# Design review of a nanobody against a DUF3887 domain-containing protein

Target sequence: MLLSLDVYKQQQFDQIAAKIMAEPEKYCEFNSVSDFYNAAWLKKFPQGSQISATGLDDGAEEFYAIIQFKEQYLKFDIKEHHSILVFQDMNGKVFESNF

Starting nanobody, numbered sequentially: QVQLVESGGGVVQAGGSLRLSCAASGSGIRIEHMAWYRQAPGNVRRLVAAIRISSGSTNYEDSVRGRFTISRDNAENTVSLQMNSLKPEDTAIYYCNVFYEYGGSPPARFSWGQGTQVTVSS

Structure prediction before any mutation:
């Protein structure tokens, strides 16, 4: 049985988001909003994903970003002493990764 | 479910100004993030400006930095985009995007406005 294009893309979203959630320090090595938008792994998100980010441009200690596709998202809340990623998968389950 | 009311689009000469507004309403919602995206014909929808509601922290696409200003009115759950020094390349449909939670807890939701046309003539 063939999956619809949307389901295939939703599965792609979950796969890359789960990899990032498993190794957040590896993926969150950026010092500006520009570094975030230029990250090579961003291209692994399915076509049609929407991305927005704020913070970090003036030496700020805070970065906030959301990558979304359909009802799924990966949220970045990065602070100097405590950072959190929040991932909602295609089934609506929510995961957190603290680092 | 949140309802979005967008306003402020239209036709303007190059060098002119427009102010877009996006008001979010809904019972029991907590808005974390609001943004404007735009889509020109034949192109993908791209971020223009974003604001984190709790802190007021912002970001802008490079081509609009210094010309556009995103601002919030938390009492009205409203975000505005002041667009100055408009150029023909700013012509696009502008969409408001809201990231929110019911009851202040997961799962979060996104809502998109219907889009408003901005046309900048030379």
């Amino acid at each position: 049985m063939l999956l619809s294009l949307d389901v295939y893309k939703q599965q792609q979203f979950d796969q890359i988001a789960a990899k990032i959630m498993a190794e957040p320090e590896k993926y969150c090595e950026f010092n500006s909003v520009s570094d975030f938008y230029n990250a090579a792994w961003l291209k692994k998100f399915p076509q049609g994903s929407q991305i927005s980010a704020t913070g970090l441009d003036d030496g700020a200690e805070e970065f906030y970003a959301i990558i979304q596709f359909k009802e799924q998202y990966l949220k970045f809340d990065i602070k100097e002493h405590h950072s959190i990623l929040v991932f909602q998968d295609m089934n609506g389950k929510v995961f957190e990764s603290n680092f | 479910q949140v309802q979005l009311v967008e306003s402020g689009g239209g036709v303007v000469q190059a060098g002119g100004s427009l102010r877009l507004s996006c008001a979010a309403s809904g019972s029991g919602i907590r808005i974390e993030h609001m943004a404007w995206y735009r889509q020109a014909p034949g192109n993908v929808r791209r971020l223009v400006a974003a604001i984190r509601i709790s802190s007021g922290s912002t970001n802008y696409e490079d081509s609009v930095r210094g010309r556009f200003t995103i601002s919030r009115d938390n009492a009205e759950n409203t975000v505005s985009l002041q667009m100055n020094s408009l150029k023909p390349e700013d012509t696009a449909i502008y969409y408001c995007n809201v990231f929110y939670e019911y009851g202040g807890s997961p799962p979060a939701r996104f809502s998109w406005g219907q889009g408003t046309q901005v046309t900048v003539s030379s």

All structures and binding outcomes here were computed, and none was measured.

## Phenylalanine 99 to valine, phenylalanine 110 to aspartate

In silico, substituting phenylalanine 99 to valine and phenylalanine 110 to aspartate cut affinity far below the starting baseline. Both binder rings, in CDR3, had rested against target Ile66 and Tyr73. The variant could not be placed reliably, plausibly because a smaller side chain and a charge covered that nonpolar surface poorly.

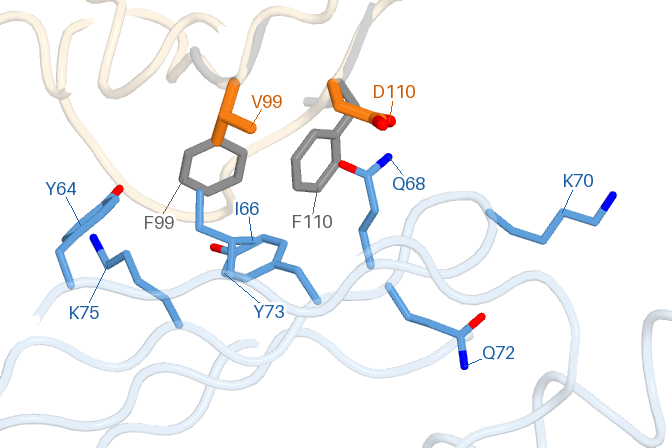
Phenylalanine 99 to valine and phenylalanine 110 to aspartate, old side chains gray and new orange, with target residues including Ile66 and Tyr73 in blue. Each close-up shows one of several predicted models, with close polar atoms joined by dashes; the description keeps to bonds found in a majority of the models.

## Arginine 52 to alanine, phenylalanine 110 to glutamine

With arginine 52 to alanine and phenylalanine 110 to glutamine, the binder was predicted to bind far more weakly. Its Arg52, in CDR2, had formed salt bridges with target Glu62 and Asp77. Alanine could not supply those, glutamine removed an aromatic contact, and no dependable pose emerged.

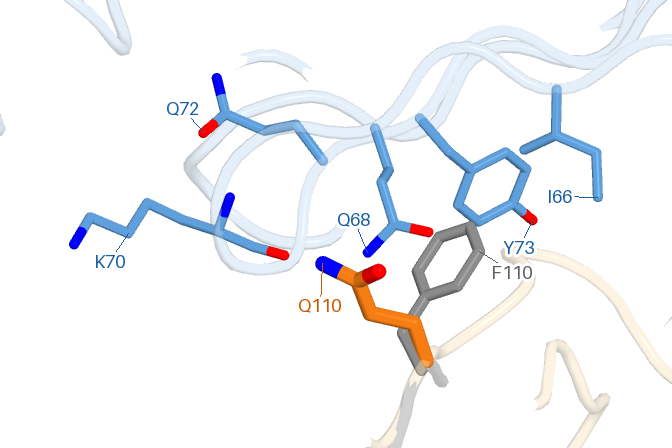
Phenylalanine 110 to glutamine near target Ile66, Gln68 and Tyr73.

## Isoleucine 51 to glutamate, asparagine 97 to aspartate

The modelled effect of isoleucine 51 to glutamate and asparagine 97 to aspartate was a large loss of target engagement. The original residues had only grazed target Thr54 and Gln68, respectively, and the new pose was uncertain, so contacts explained little. The added charges may have disturbed the binder's own structure.

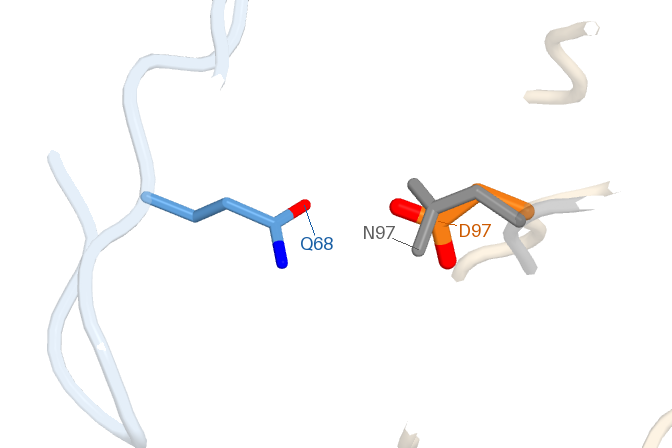
Asparagine 97 to aspartate beside target Gln68.

## Histidine 33 to asparagine, alanine 108 to proline

Once histidine 33 to asparagine and alanine 108 to proline were introduced, predicted binding became much tighter, and this variant became the baseline. In CDR1, binder Asn33 kept histidine's packing against target Tyr64 and Ile66 but lost its hydrogen bond to Ser52. In CDR3, binder Ala108 had simply leaned on target Tyr73, whereas Pro108 made a backbone hydrogen bond to it and contacted target Lys75 and Val86.

Elsewhere, binder Ser57 gained a hydrogen bond to target Asp58, and binder Val44 reached target Gly48. Binder Phe99 traded target Lys75 for Gln68, while binder Phe110 left target Ile66. Proline may have stiffened CDR3 in a useful shape, though neither substitution was tested alone.

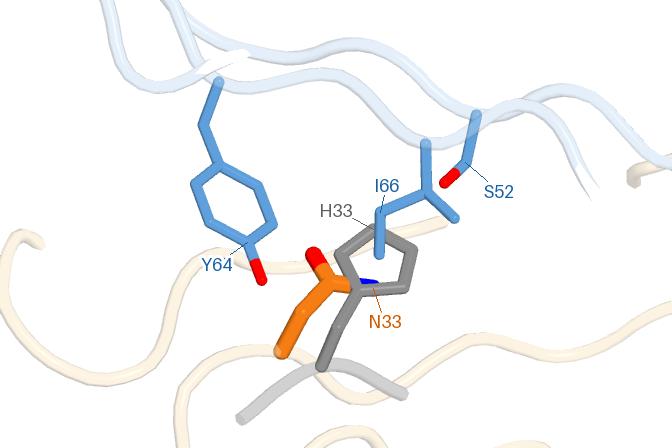
Histidine 33 to asparagine near target Ser52, Tyr64 and Ile66.

## Arginine 52 to lysine, asparagine 97 to isoleucine

Arginine 52 to lysine with asparagine 97 to isoleucine seemed to diminish computed affinity sharply. Binder Arg52 had lain against target Tyr64 and paired with Asp77, while binder Asn97 hardly reached the target. No credible complex emerged. Lysine kept the charge but lacked arginine's flat, hydrogen-bonding head, which may have mattered.

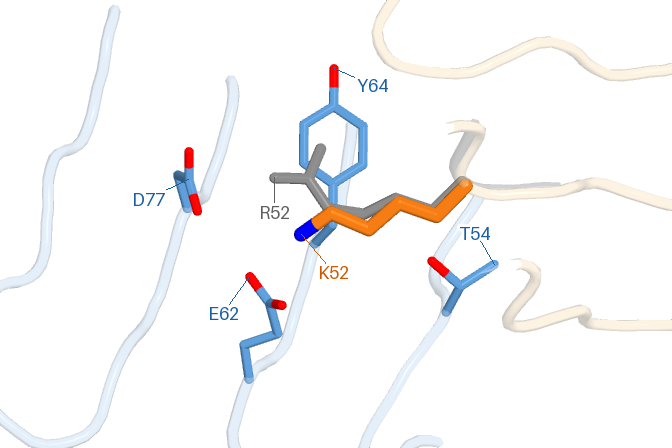
Arginine 52 to lysine near target Glu62, Tyr64 and Asp77.

## Serine 57 to proline, phenylalanine 110 to serine

Serine 57 to proline and phenylalanine 110 to serine rendered the binder far less potent in the prediction. Its Pro57 lost the hydrogen bond to target Asp58. Binder Phe110 had covered target Gln68, Glu71 and Tyr73; the serine instead hydrogen-bonded to target Gln50. The pose shifted and shed framework contacts, and the new polar bonds apparently did not compensate.

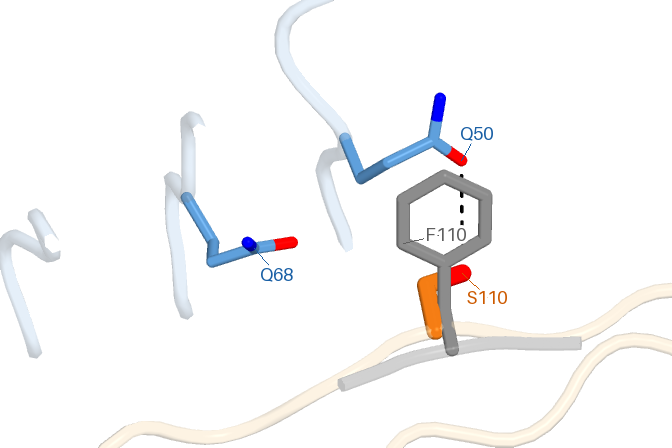
Phenylalanine 110 to serine near target Gln50 and Gln68.

## Arginine 30 to asparagine, alanine 50 to valine

In silico, affinity improved over the baseline with arginine 30 to asparagine and alanine 50 to valine, and both were carried forward. Binder position 30, in CDR1, made no persistent contact before or after. In CDR2, binder Ala50 had only brushed target Ser52 and Thr54, whereas Val50 packed against both. Its two extra methyl groups probably filled a small gap, although this step did not isolate their contribution.

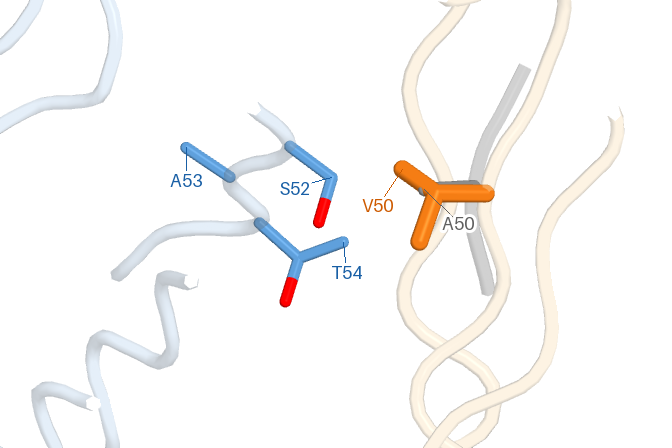
Alanine 50 to valine near target Ser52, Ala53 and Thr54.

## Asparagine 33 to aspartate, phenylalanine 110 to glutamine

Following asparagine 33 to aspartate and phenylalanine 110 to glutamine, modelled binding was far weaker. In a different pose, binder residue 33 exchanged packing on target Tyr64 and Ile66 for a salt bridge to Lys75. Binder residue 110 left target Glu71 and Tyr73 and merely skimmed Gln68. The new charge pair seemed a poor trade for the lost packing.

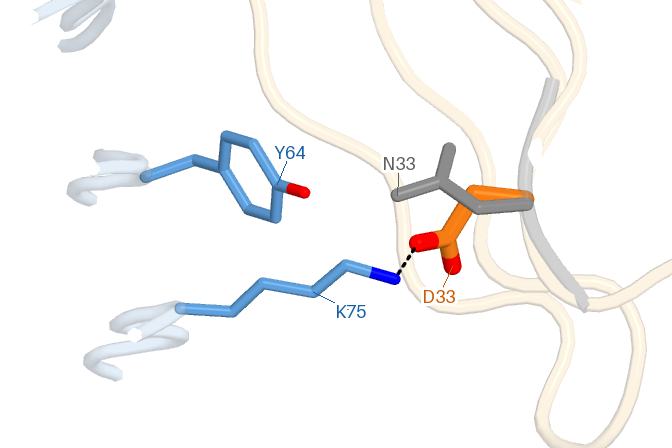
Asparagine 33 to aspartate near target Tyr64 and Lys75.

## Serine 57 to glycine, proline 107 to phenylalanine

The combined effect of serine 57 to glycine and proline 107 to phenylalanine was a steep fall in predicted engagement. Glycine had no hydroxyl to offer target Asp58, and phenylalanine, despite its size, lost proline's contact with target Val94. The pose moved and binder Pro108 left target Val86, suggesting that Pro107 had helped position the loop.

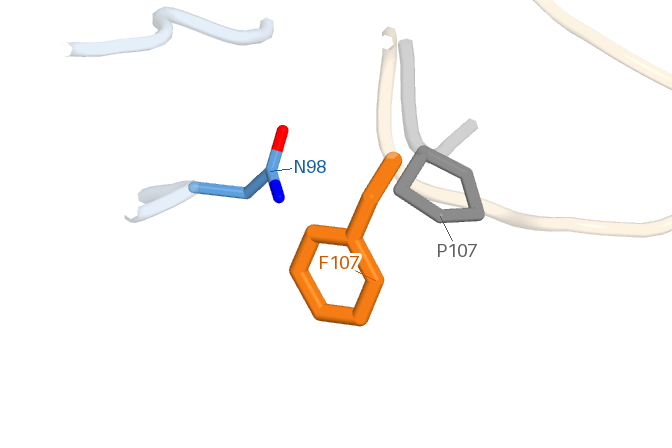
Proline 107 to phenylalanine, shown with target Asn98.

## Valine 50 to tyrosine, proline 108 to phenylalanine

With valine 50 to tyrosine and proline 108 to phenylalanine in place, the binder was expected to bind much more loosely. Its Val50 had fitted against target Ser52 and Thr54, and its Pro108 against target Lys75 and Val86. No reliable pose was found, perhaps because a large ring crowded one or both sites.

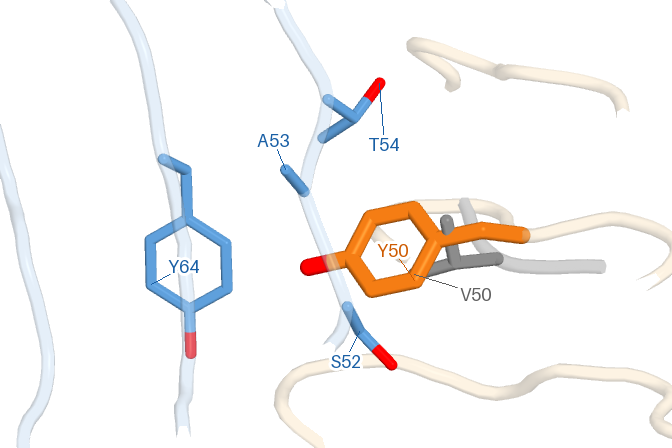
Valine 50 to tyrosine near target Ser52, Thr54 and Tyr64.

## Serine 57 to tyrosine, phenylalanine 110 to leucine

Serine 57 to tyrosine with phenylalanine 110 to leucine appeared to reduce modelled affinity greatly. The variant's contacts could not be assigned. Tyrosine may have been too long to reproduce serine's bond to target Asp58, and leucine, though hydrophobic, offered no aromatic face to target Tyr73.

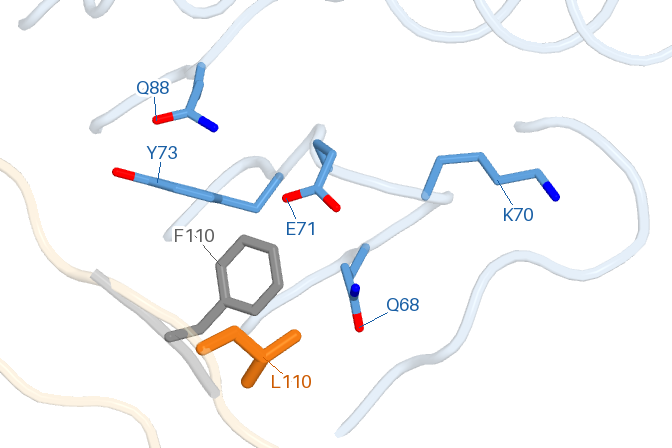
Phenylalanine 110 to leucine near target Gln68, Glu71 and Tyr73.

## Arginine 52 to lysine, threonine 58 to serine

Arginine 52 to lysine and threonine 58 to serine made for a much less potent predicted binder. Its Arg52 had bridged target Glu62 and Asp77, while its Thr58 made only glancing contact. Lysine again came with an unresolved pose, this time alongside a mild substitution, strengthening the inference that charge alone was insufficient.

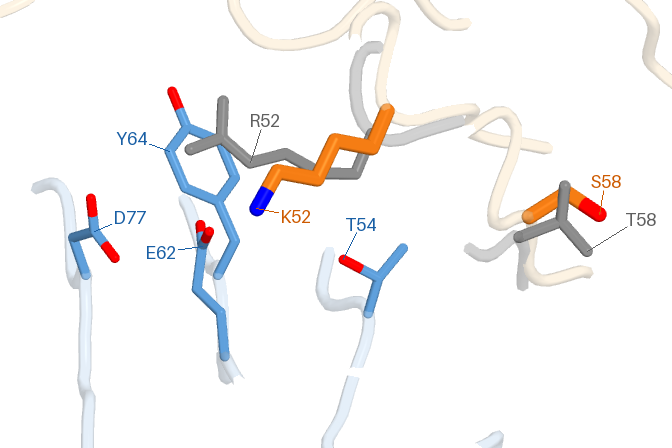
Arginine 52 to lysine and threonine 58 to serine near target Thr54, Glu62 and Asp77.

## Glutamate 32 to alanine, proline 107 to aspartate

Computed affinity declined steeply with glutamate 32 to alanine and proline 107 to aspartate. Binder Glu32, in CDR1, had hydrogen-bonded to target Tyr64 and formed a salt bridge with Lys75, neither possible for alanine. Aspartate was also a likely mismatch for nonpolar target Val94, though no trustworthy pose was available to show this.

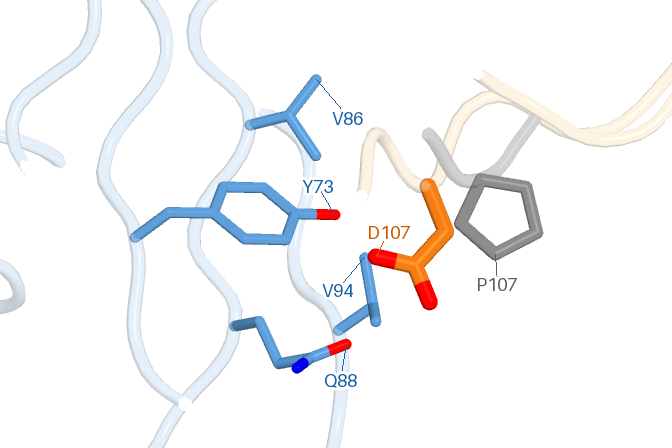
Proline 107 to aspartate near target Tyr73, Val86 and Val94.

## Serine 55 to arginine, phenylalanine 99 to leucine

After serine 55 to arginine and phenylalanine 99 to leucine, the nanobody was predicted to bind far more weakly. Its residue 55, in CDR2 and previously unengaged, gained a salt bridge to target Glu62. However, binder Leu99 kept only target Ile66, losing Gln68 and Tyr73. The shifted pose added hydrogen bonds but separated binder Glu32 from target Lys75, and the losses apparently outweighed the gains.

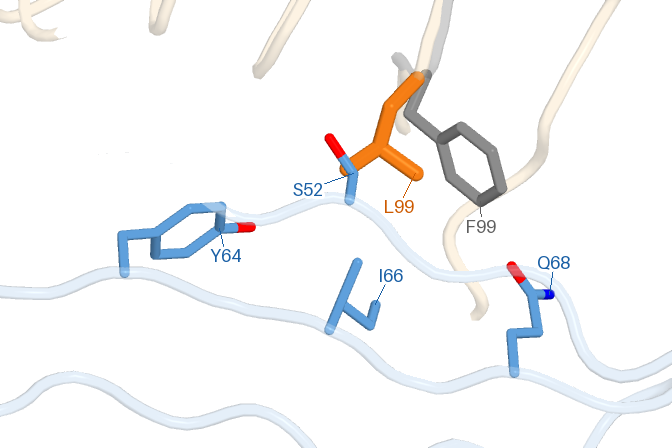
Phenylalanine 99 to leucine near target Tyr64, Ile66 and Gln68.

## Asparagine 97 to arginine, phenylalanine 110 to aspartate

The result of asparagine 97 to arginine and phenylalanine 110 to aspartate was greatly reduced engagement in the model. Binder Asn97 had scarcely met target Gln68, while binder Phe110 had lain against target Glu71 and Tyr73. Aspartate removed the ring and may have repelled that glutamate, but the variant's placement was uncertain.

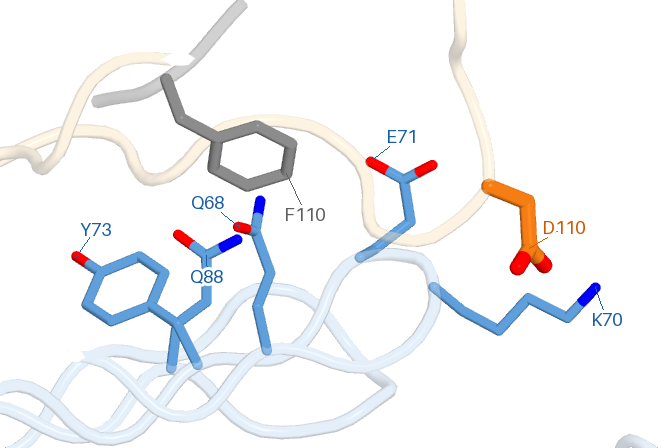
Phenylalanine 110 to aspartate near target Lys70, Glu71 and Tyr73.

## Valine 50 to leucine, arginine 52 to histidine

Once it carried valine 50 to leucine and arginine 52 to histidine, the binder's predicted hold was much looser. No convincing pose emerged. Leucine may have overfilled the space by target Ser52 and Thr54, and histidine, shorter and mostly neutral, was unlikely to bridge target Glu62 and Asp77.

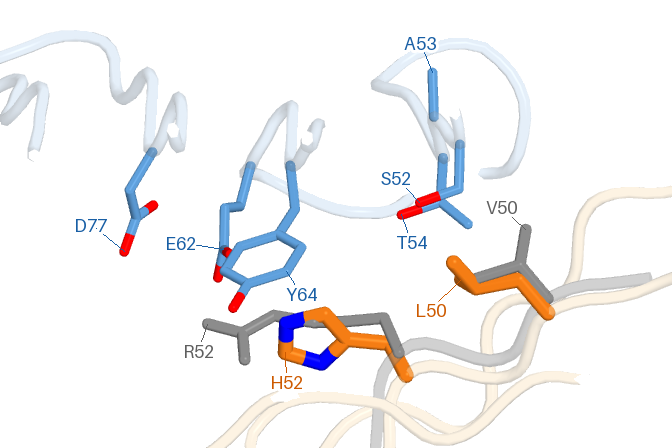
Valine 50 to leucine and arginine 52 to histidine near target Ser52, Thr54, Glu62 and Asp77.

## The final design and what the target wanted

The best design combined arginine 30 to asparagine, histidine 33 to asparagine, alanine 50 to valine and alanine 108 to proline. Its predicted binding was far better than the starting design's, with a confidently modelled interface.

Final sequence: QVQLVESGGGVVQAGGSLRLSCAASGSGINIENMAWYRQAPGNVRRLVAVIRISSGSTNYEDSVRGRFTISRDNAENTVSLQMNSLKPEDTAIYYCNVFYEYGGSPPPRFSWGQGTQVTVSS

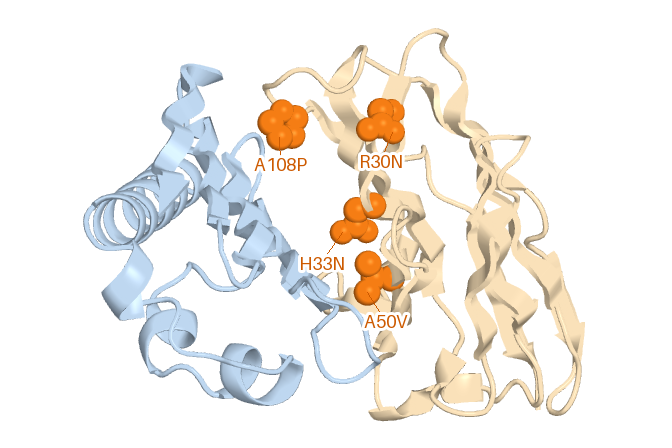
The final complex, target pale blue and binder pale orange, with side chains that differ from the start as orange spheres.

Because every step paired two substitutions, preferences at single positions remained inferences. The predictions favored aromatic rings at binder positions 99 and 110 around target Tyr73, and prolines at binder 107 and 108 against target Val94 and Val86. They also favored complementary charges: binder Arg52 for target Glu62 and Asp77, and binder Glu32 for target Lys75.

Compact side chains suited the neighboring sites, with binder Asn33 on target Tyr64 and Ile66, binder Val50 on target Ser52 and Thr54, and binder Ser57 bonded to target Asp58. The binder's Asn59 and its framework residues Tyr37, Val44, Leu47 and Trp112 completed the interface but were never varied.

The predictions argued against replacing either ring or Arg52, even conservatively, against bulky residues at binder positions 50, 57, 107 and 108, and against giving up established packing for a new salt bridge.